# A minibinder against thioredoxin

The target is thioredoxin, with the sequence: MADSVKEFTDANWKSEVLDSTTPVIVDFWAPWCGPCRMLAPTIEKLAAEFGDKVKVGKLNTDENTDTPGGLRISAIPTVLVFHGGKEVDRLVGVNPLNKFKDALEKLGVEA

The starting minibinder has the sequence: DPDLKAAYILAYQYYEKRGEEEKAERAKRIVKRRGWFFIPAAYFTEEDLRKYRRLKRKYPKELREIINQ

In silico complex, binder last:
């Protein structure tokens, strides 16, 4: 069971996200972002509930600028869902846990 | 300067929430030009308002572009 939220960076983006064999949930955040901190417990709970069925991680936009730029992210928090190396969903702002579960259900993934 | 970054991001939220579209747009342009990310105005709190008022006093020249243009 995956017990922690992974750290994604510009350097590991391809191997950890694009090449992943499971769907990937990516939380784009920054330390100064209040609502990003509000979302963090939900992302942790999502990771705990889905275990190895989904790879869940976060990318610090202050430290990693290439990936958010290439994905045209302009607001945070933003959560992207990847499957098969492609962005399949984009959830901007603070969303409740069930919104993320619904996005995964569309991919046939349930906790 | 993290305080100046915060000032511009909070200015966007403040003016967007107030419906002052020209000021909000000016703030948003500055944030984007700097390569920064904005936070949606829906998350602007009373604590954020107090912080913005403090930062507005700290950066009068920098925020003049947003307020007075």
């Amino acid at each position: 069971m995956a017990d922690s939220v992974k750290e994604f960076t510009d350097a590991n983006w391809k191997s950890e996200v694009l090449d992943s064999t499971t769907p990937v949930i990516v939380d784009f955040w920054a330390p100064w972002c209040g609502p990003c901190r509000m979302l963090a417990p939900t992302i942790e709970k999502l990771a705990a509930e889905f275990g190895d069925k989904v790879k869940v991680g976060k990318l610090n936009t202050d430290e990693n600028t290439d990936t958010p730029g290439g994905l045209r992210i302009s607001a945070i928090p933003t959560v992207l869902v990847f499957h098969g190396g492609k962005e399949v969903d984009r959830l901007v702002g603070v969303n409740p846990l069930n919104k993320f579960k619904d996005a995964l259900e569309k991919l046939g993934v349930e906790a | 300067d993290p305080d100046l970054k915060a000032a511009y991001i909070l200015a966007y939220q403040y003016y967007e929430k107030r419906g002052e579209e020209e000021k909000a747009e000016r703030a948003k342009r500055i944030v984007k030009r700097r390569g920064w990310f904005f936070i949606p105005a829906a998350y602007f709190t009373e604590e954020d308002l107090r912080k913005y008022r403090r930062l507005k006093r700290k950066y009068p020249k920098e925020l003049r572009e947003i307020i007075n243009q």

All structures and binding changes described here are a computer model's predictions, not experimental observations.

## The binder's loop and the target's S74–I76 segment

Once F38L is introduced, the binder becomes a tighter one, according to the prediction. In the binder's loop, F38 forms backbone-to-backbone hydrogen bonds with target S74 and I76 and rests against S74 and A75. L38 keeps the hydrogen bonds and the A75 contact, giving up only the packing against S74. Backbone pairing needs no aromatic ring, and the smaller leucine may sit more easily beside these small target residues. This mutant becomes the current lead.

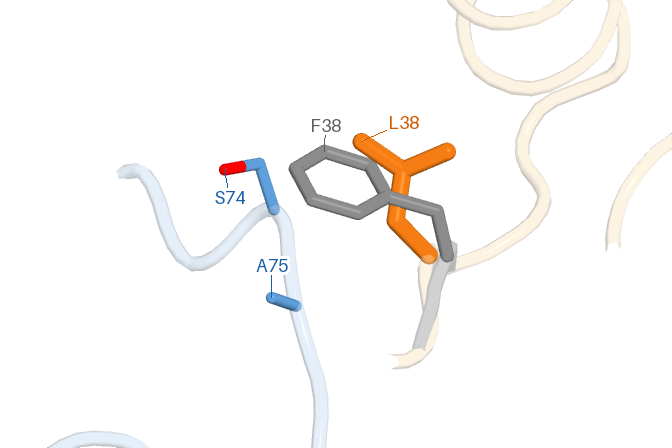
F38L beside target S74 and A75, with the old side chain in gray, the new one in orange and the target's residues in blue. These views use one predicted model apiece and draw its polar contacts as dashes; the description keeps to bonds found in a majority of the models.

In silico, the mutant carrying I9V and F37P improves in affinity over the current lead. In the binder's first helix, valine preserves isoleucine's contact with target W32. The loop changes more: F37 spreads across target T61, P68, I73, S74 and I76, whereas P37 lies against W32, A75 and I76. Binder L38 also loses its packing against A75. Proline restricts the backbone and might hold the loop in a shape suited to pairing, but the two mutations arrive together, so neither can take the credit. Both are carried forward.

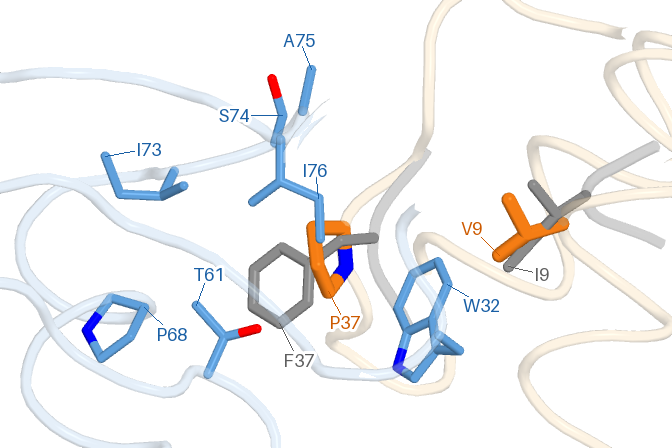
F37P and I9V with target W32, T61, P68 and I73 through I76.

## The binder's helices around target W32 and D62

The next mutation is K5I, and predicted affinity for the target worsens sharply. Binder K5, in the first helix, does two jobs: it lies against the ring of target W32 and forms a salt bridge with target D62. Lysine suits such a site because it has a long hydrocarbon stem and a charged tip. Isoleucine offers hydrocarbon but no charge, which is a likely source of the loss. The model cannot place this mutant reliably on the target, so its new contacts are unknown, and the current lead keeps K5.

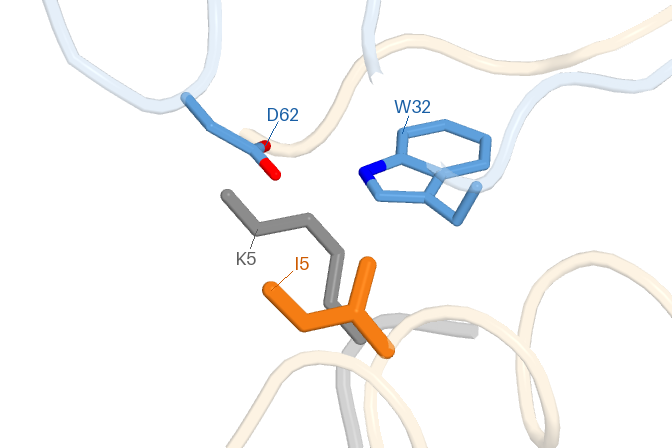
K5I with target W32 and D62.

Here is what K5Y does to the binder: it greatly lowers predicted affinity. Tyrosine could in principle stack on a tryptophan and donate a hydrogen bond to an aspartate, but it cannot reproduce the salt bridge to target D62. Again no dependable binding arrangement emerges, and the mutation is dropped. With an aliphatic and an aromatic replacement both faring badly, the position appears to need lysine's charge, its flexible reach, or both.

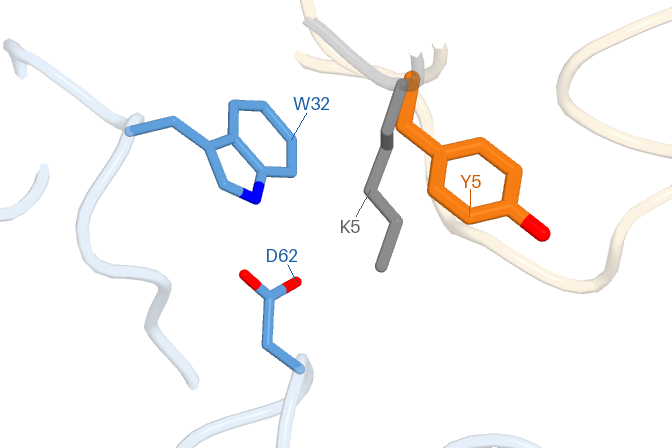
K5Y near target W32 and D62, with the mutant laid onto the earlier design's pose.

With K51R in place, the binder is predicted to be neither tighter nor weaker. K51, in the binder's third helix, has no lasting contact with the target, and arginine only grazes target W32. Exchanging one long, positive side chain for another at the edge of the interface seems to matter little. The current lead retains K51.

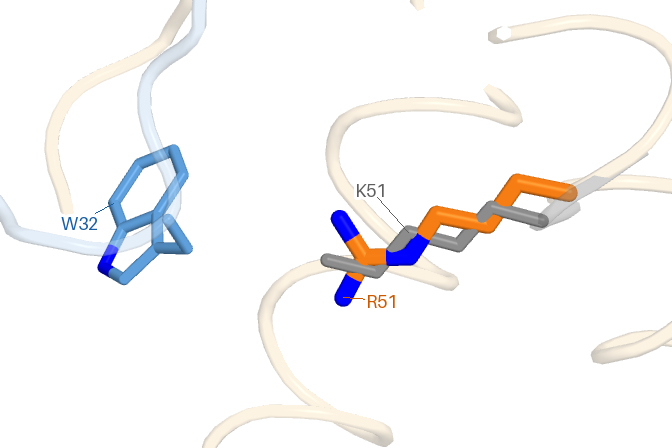
K51R with target W32.

## Binder position 43 and the target's P35, G93 and V94

The computed affinity of the mutant with V9I and Y43F falls far below that of the current lead. Binder V9 touches target W32, while binder Y43, in the loop, lies against target P35, G93 and V94 and hydrogen-bonds to the V94 backbone. Phenylalanine keeps the ring but lacks the hydroxyl group that probably makes this bond. The mutant has no well-defined placement. Because isoleucine at position 9 is compatible with the starting interface, suspicion falls on Y43F, although the pair does not isolate it. Neither mutation is kept.

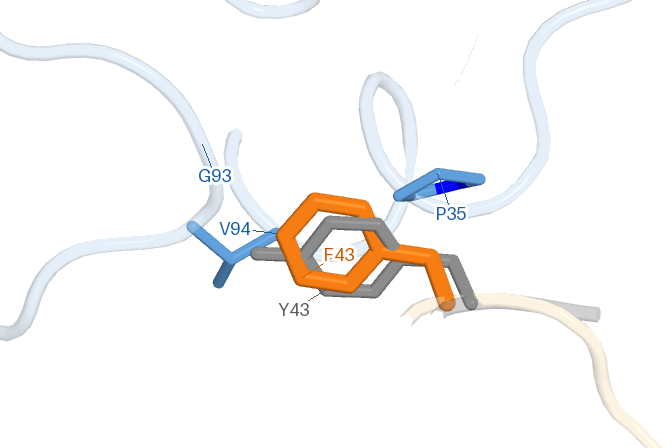
Y43F with target P35, G93 and V94.

Next come Y43W and K51V together, and predicted affinity drops steeply. Tryptophan is aromatic and can donate a hydrogen bond, but it is bulkier than tyrosine and its donor points in a different direction, so it may not fit against target P35 while reaching the V94 backbone. K51V removes a charge with no regular target partner and puts a β-branched residue into a helix, which could affect the binder's own stability. Without a trustworthy model of the complex, these explanations cannot be separated. The current lead stands.

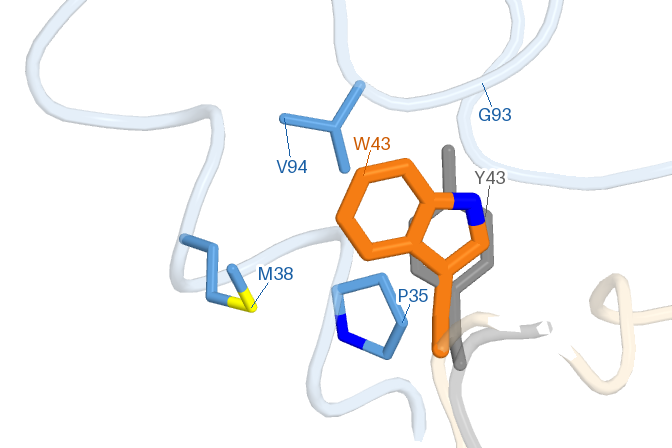
Y43W with target P35, M38, G93 and V94.

Combining L38F with Y43E greatly lowers the binder's expected affinity, and its position on the target becomes uncertain. L38F restores the starting residue at the backbone pairing with target S74 and I76, undoing an earlier gain. Y43E replaces the ring lying on target P35, G93 and V94 with a short, charged side chain, a poor match for a largely nonpolar patch. Both may contribute, and both are discarded. Every mutant that replaces Y43 so far fares badly, though each also carries a second mutation.

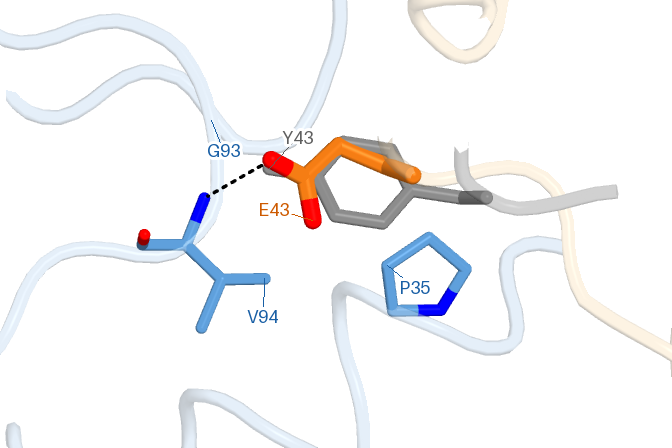
Y43E with target P35, G93 and V94.

## The first helix and the loop across target W32

Once P2S is introduced, the modelled binder grips the target more tightly. P2, at the start of the binder's first helix, makes no consistent contact, and S2 merely brushes target W32. So faint a contact does not explain the gain. Serine adds a hydroxyl group and frees the backbone, which might help the end of the helix settle beside the target. This mutant becomes the current lead.

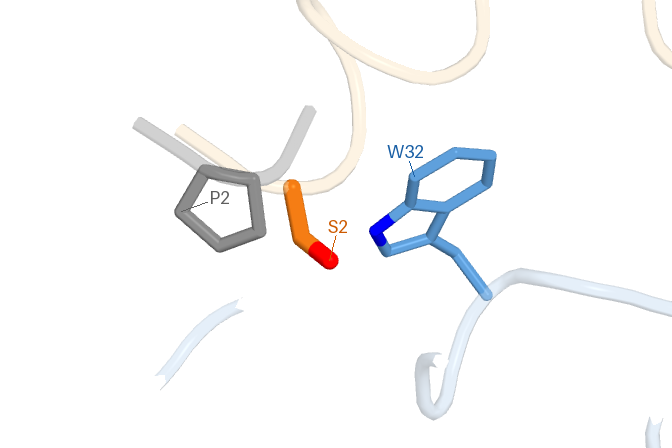
P2S with target W32.

In silico, the triple mutant V9E, P37M and Y43W shows a large decline in affinity from the current lead. V9E puts a charge where valine covers target W32. P37M exchanges the rigid ring that touches target W32, A75 and I76 for a long, flexible chain. Y43W again alters the residue that bonds to the target's V94 backbone. Any of these could be costly, and the model settles on no clear arrangement that would tell them apart. None is carried forward.

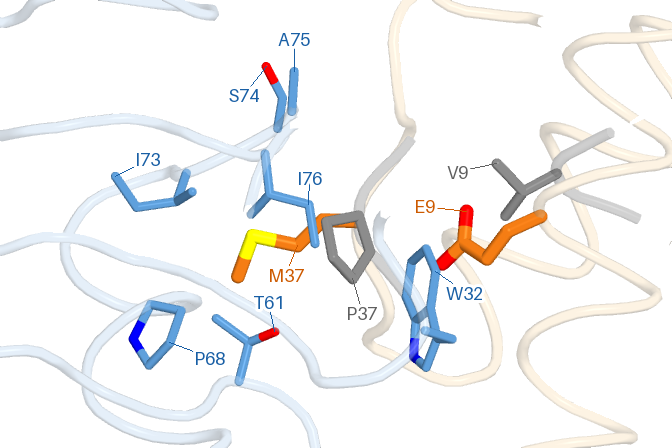
P37M and V9E with target W32, T61, P68 and I73 through I76.

The following mutant carries P37I alone, and its predicted affinity is much worse. Isoleucine is hydrophobic enough to cover the surface that proline touches on target W32, A75 and I76, yet the mutant cannot be placed with confidence. Nonpolar character alone therefore seems insufficient. Phenylalanine gives a defined interface at this position in the starting design, so proline is not the only possibility, but isoleucine's branching next to the backbone may suit this loop poorly. The current lead keeps P37.

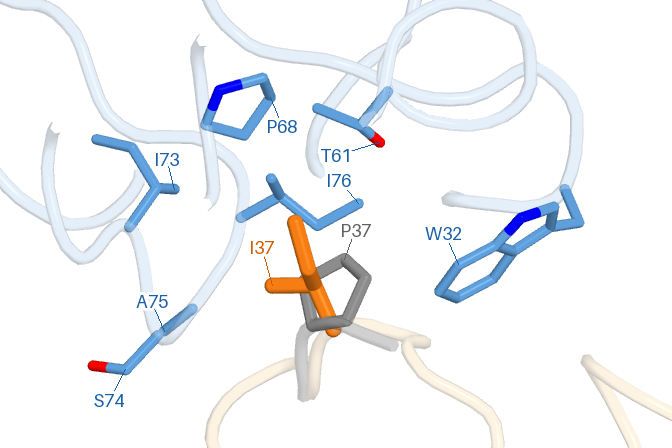
P37I with target W32, T61, P68 and I73 through I76.

Together, K5L, L38N and I39K strongly reduce computed affinity and leave the binding geometry unresolved. K5L removes the salt bridge to target D62, as the earlier mutations at that position do. L38N could in principle retain the backbone pairing with target S74 and I76, although it makes the side chain polar. I39K brings a charge to the spot where isoleucine nestles against target W32, C33 and P35, a nonpolar cluster at thioredoxin's redox-active site. The loss cannot be divided among the three, and all are dropped.

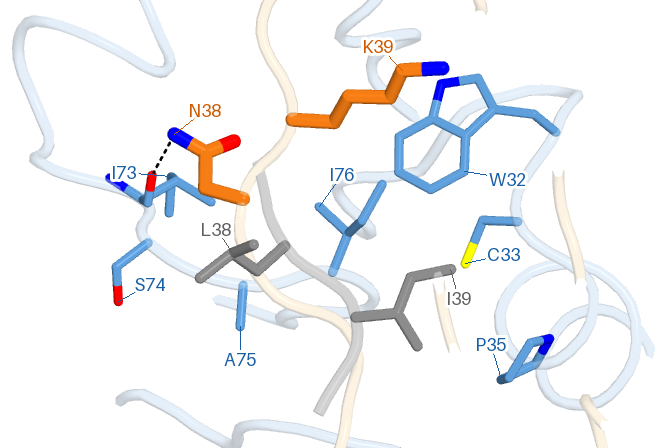
L38N and I39K with target W32, C33, P35 and I73 through I76.

When I39Q and P40I are introduced, the binder is predicted to become far weaker. Glutamine offers a polar amide to the nonpolar surface of target W32, C33 and P35. Binder P40 by now only skims target A75 and I76, but replacing it could still change the shape of the loop. The model finds no convincing placement, so either mutation may be responsible. The current lead retains I39 and P40.

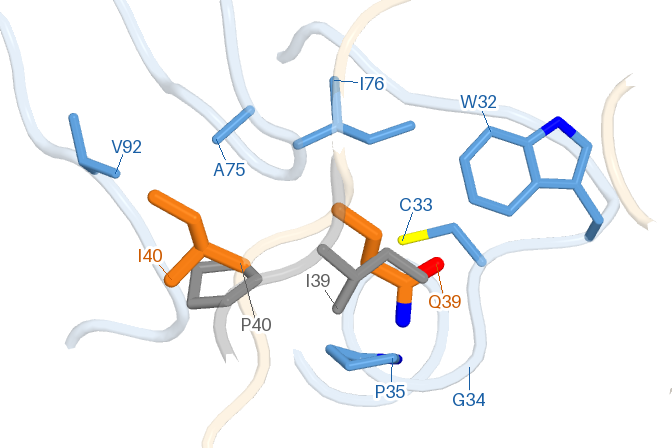
I39Q and P40I with target W32 through P35, A75, I76 and V92.

The modelled affinity of the L10F mutant improves over the current lead. L10, in the binder's first helix, has no persistent target contact, and F10 itself only just reaches target W32. The clearer changes lie elsewhere: binder S2 gains a hydrogen bond to target D62, and binder A6 now packs against W32 while binder P37 ceases to. Binder K51 also comes close to target R37, a pairing of like charges that should not help. The larger ring may act indirectly, adjusting how the helix sits on the target. This mutant becomes the current lead.

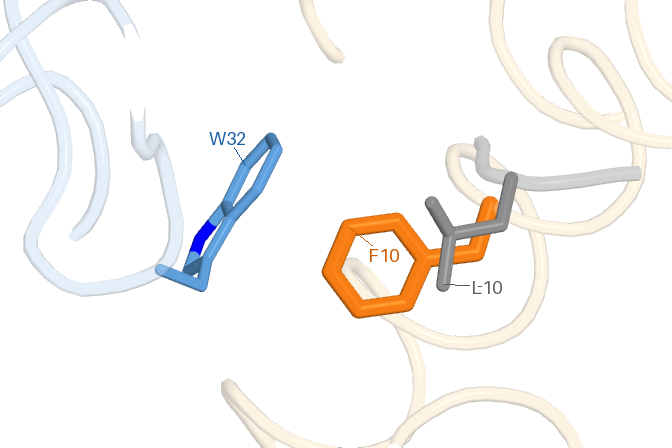
L10F with target W32.

F10Y and P40V come next, and predicted affinity worsens greatly. Y10 packs against target W32 and hydrogen-bonds to its backbone, while V40 pairs with the backbone of target S74 and I76 and touches A75. Both make more contact than their predecessors, but the binder shifts on the target. Binder P37 leaves A75 and I76 for target T65, binder I39 picks up target T61 and A75, and binder K5 loses its packing on W32. The new contacts apparently fail to compensate for the disturbed arrangement. Neither mutation is tested alone, and neither is kept.

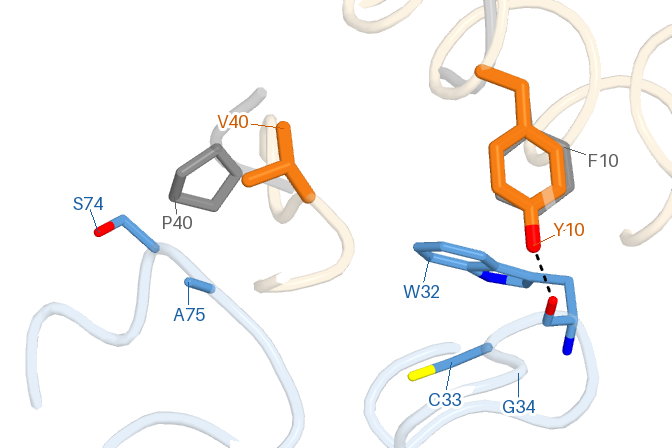
P40V and F10Y with target W32, C33, G34, S74 and A75, with the old binder laid onto the new pose.

## The binder's surface outside the contact patch

Here is what R33E, A42E and R53E do together: they raise predicted affinity. The positions lie in the binder's second helix, loop and third helix, respectively, and none holds a regular contact with the target before or after, so contacts do not explain the result. The binder becomes considerably less positive, which could alter long-range electrostatics or its own fold. No single mutation can be credited, and all three are carried forward.

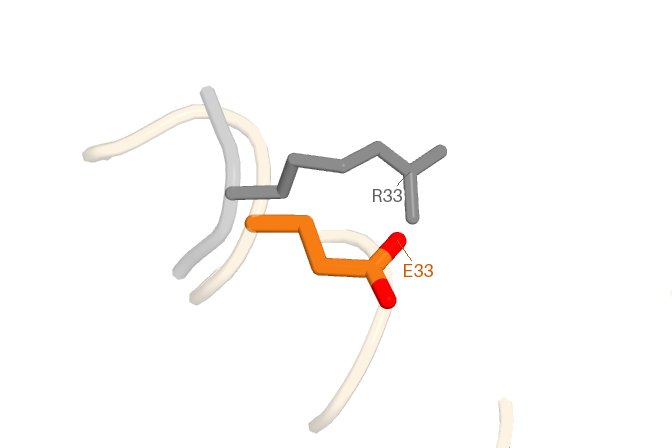
R33E, with no target residue close enough to be drawn.

## The overall interface

The best design is this last mutant, which combines P2S, I9V, L10F, R33E, F37P, F38L, A42E and R53E. It is predicted to bind far more strongly than the starting design, and its interface is modelled with confidence.

Its sequence is: DSDLKAAYVFAYQYYEKRGEEEKAERAKRIVKERGWPLIPAEYFTEEDLRKYERLKRKYPKELREIINQ

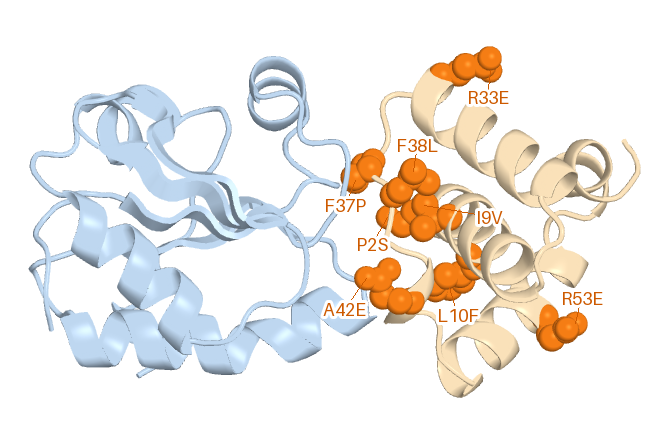
The whole final complex, with the target in pale blue, the binder in pale orange and the side chains that differ from the start as orange spheres.

## What thioredoxin asks of a binder

The predictions favor a first helix that covers target W32 with compact A6 and V9 and the stem of K5, while the tip of K5 and a serine at position 2 engage target D62. Phenylalanine is preferred to leucine at binder position 10, apparently for indirect reasons.

In the binder's loop, they favor proline at 37 against target A75 and I76, and leucine at 38, whose backbone pairs with target S74 and I76. Nonpolar I39 fits against target W32, C33 and P35, and Y43 both covers target P35, G93 and V94 and bonds to the V94 backbone. Glutamates at binder positions 33, 42 and 53 are favored as a group, while the closeness of binder K51 to target R37 remains a possible liability.

The clearest changes to avoid are uncharged, hydrophobic replacements for binder K5 and isoleucine at 37. Polar residues at 39 and replacements for P40 or Y43 also look unfavorable, though that evidence comes only from combined mutations. In these predictions, extra contacts are no bargain when they come with a shift in how the helix and loop sit on the target.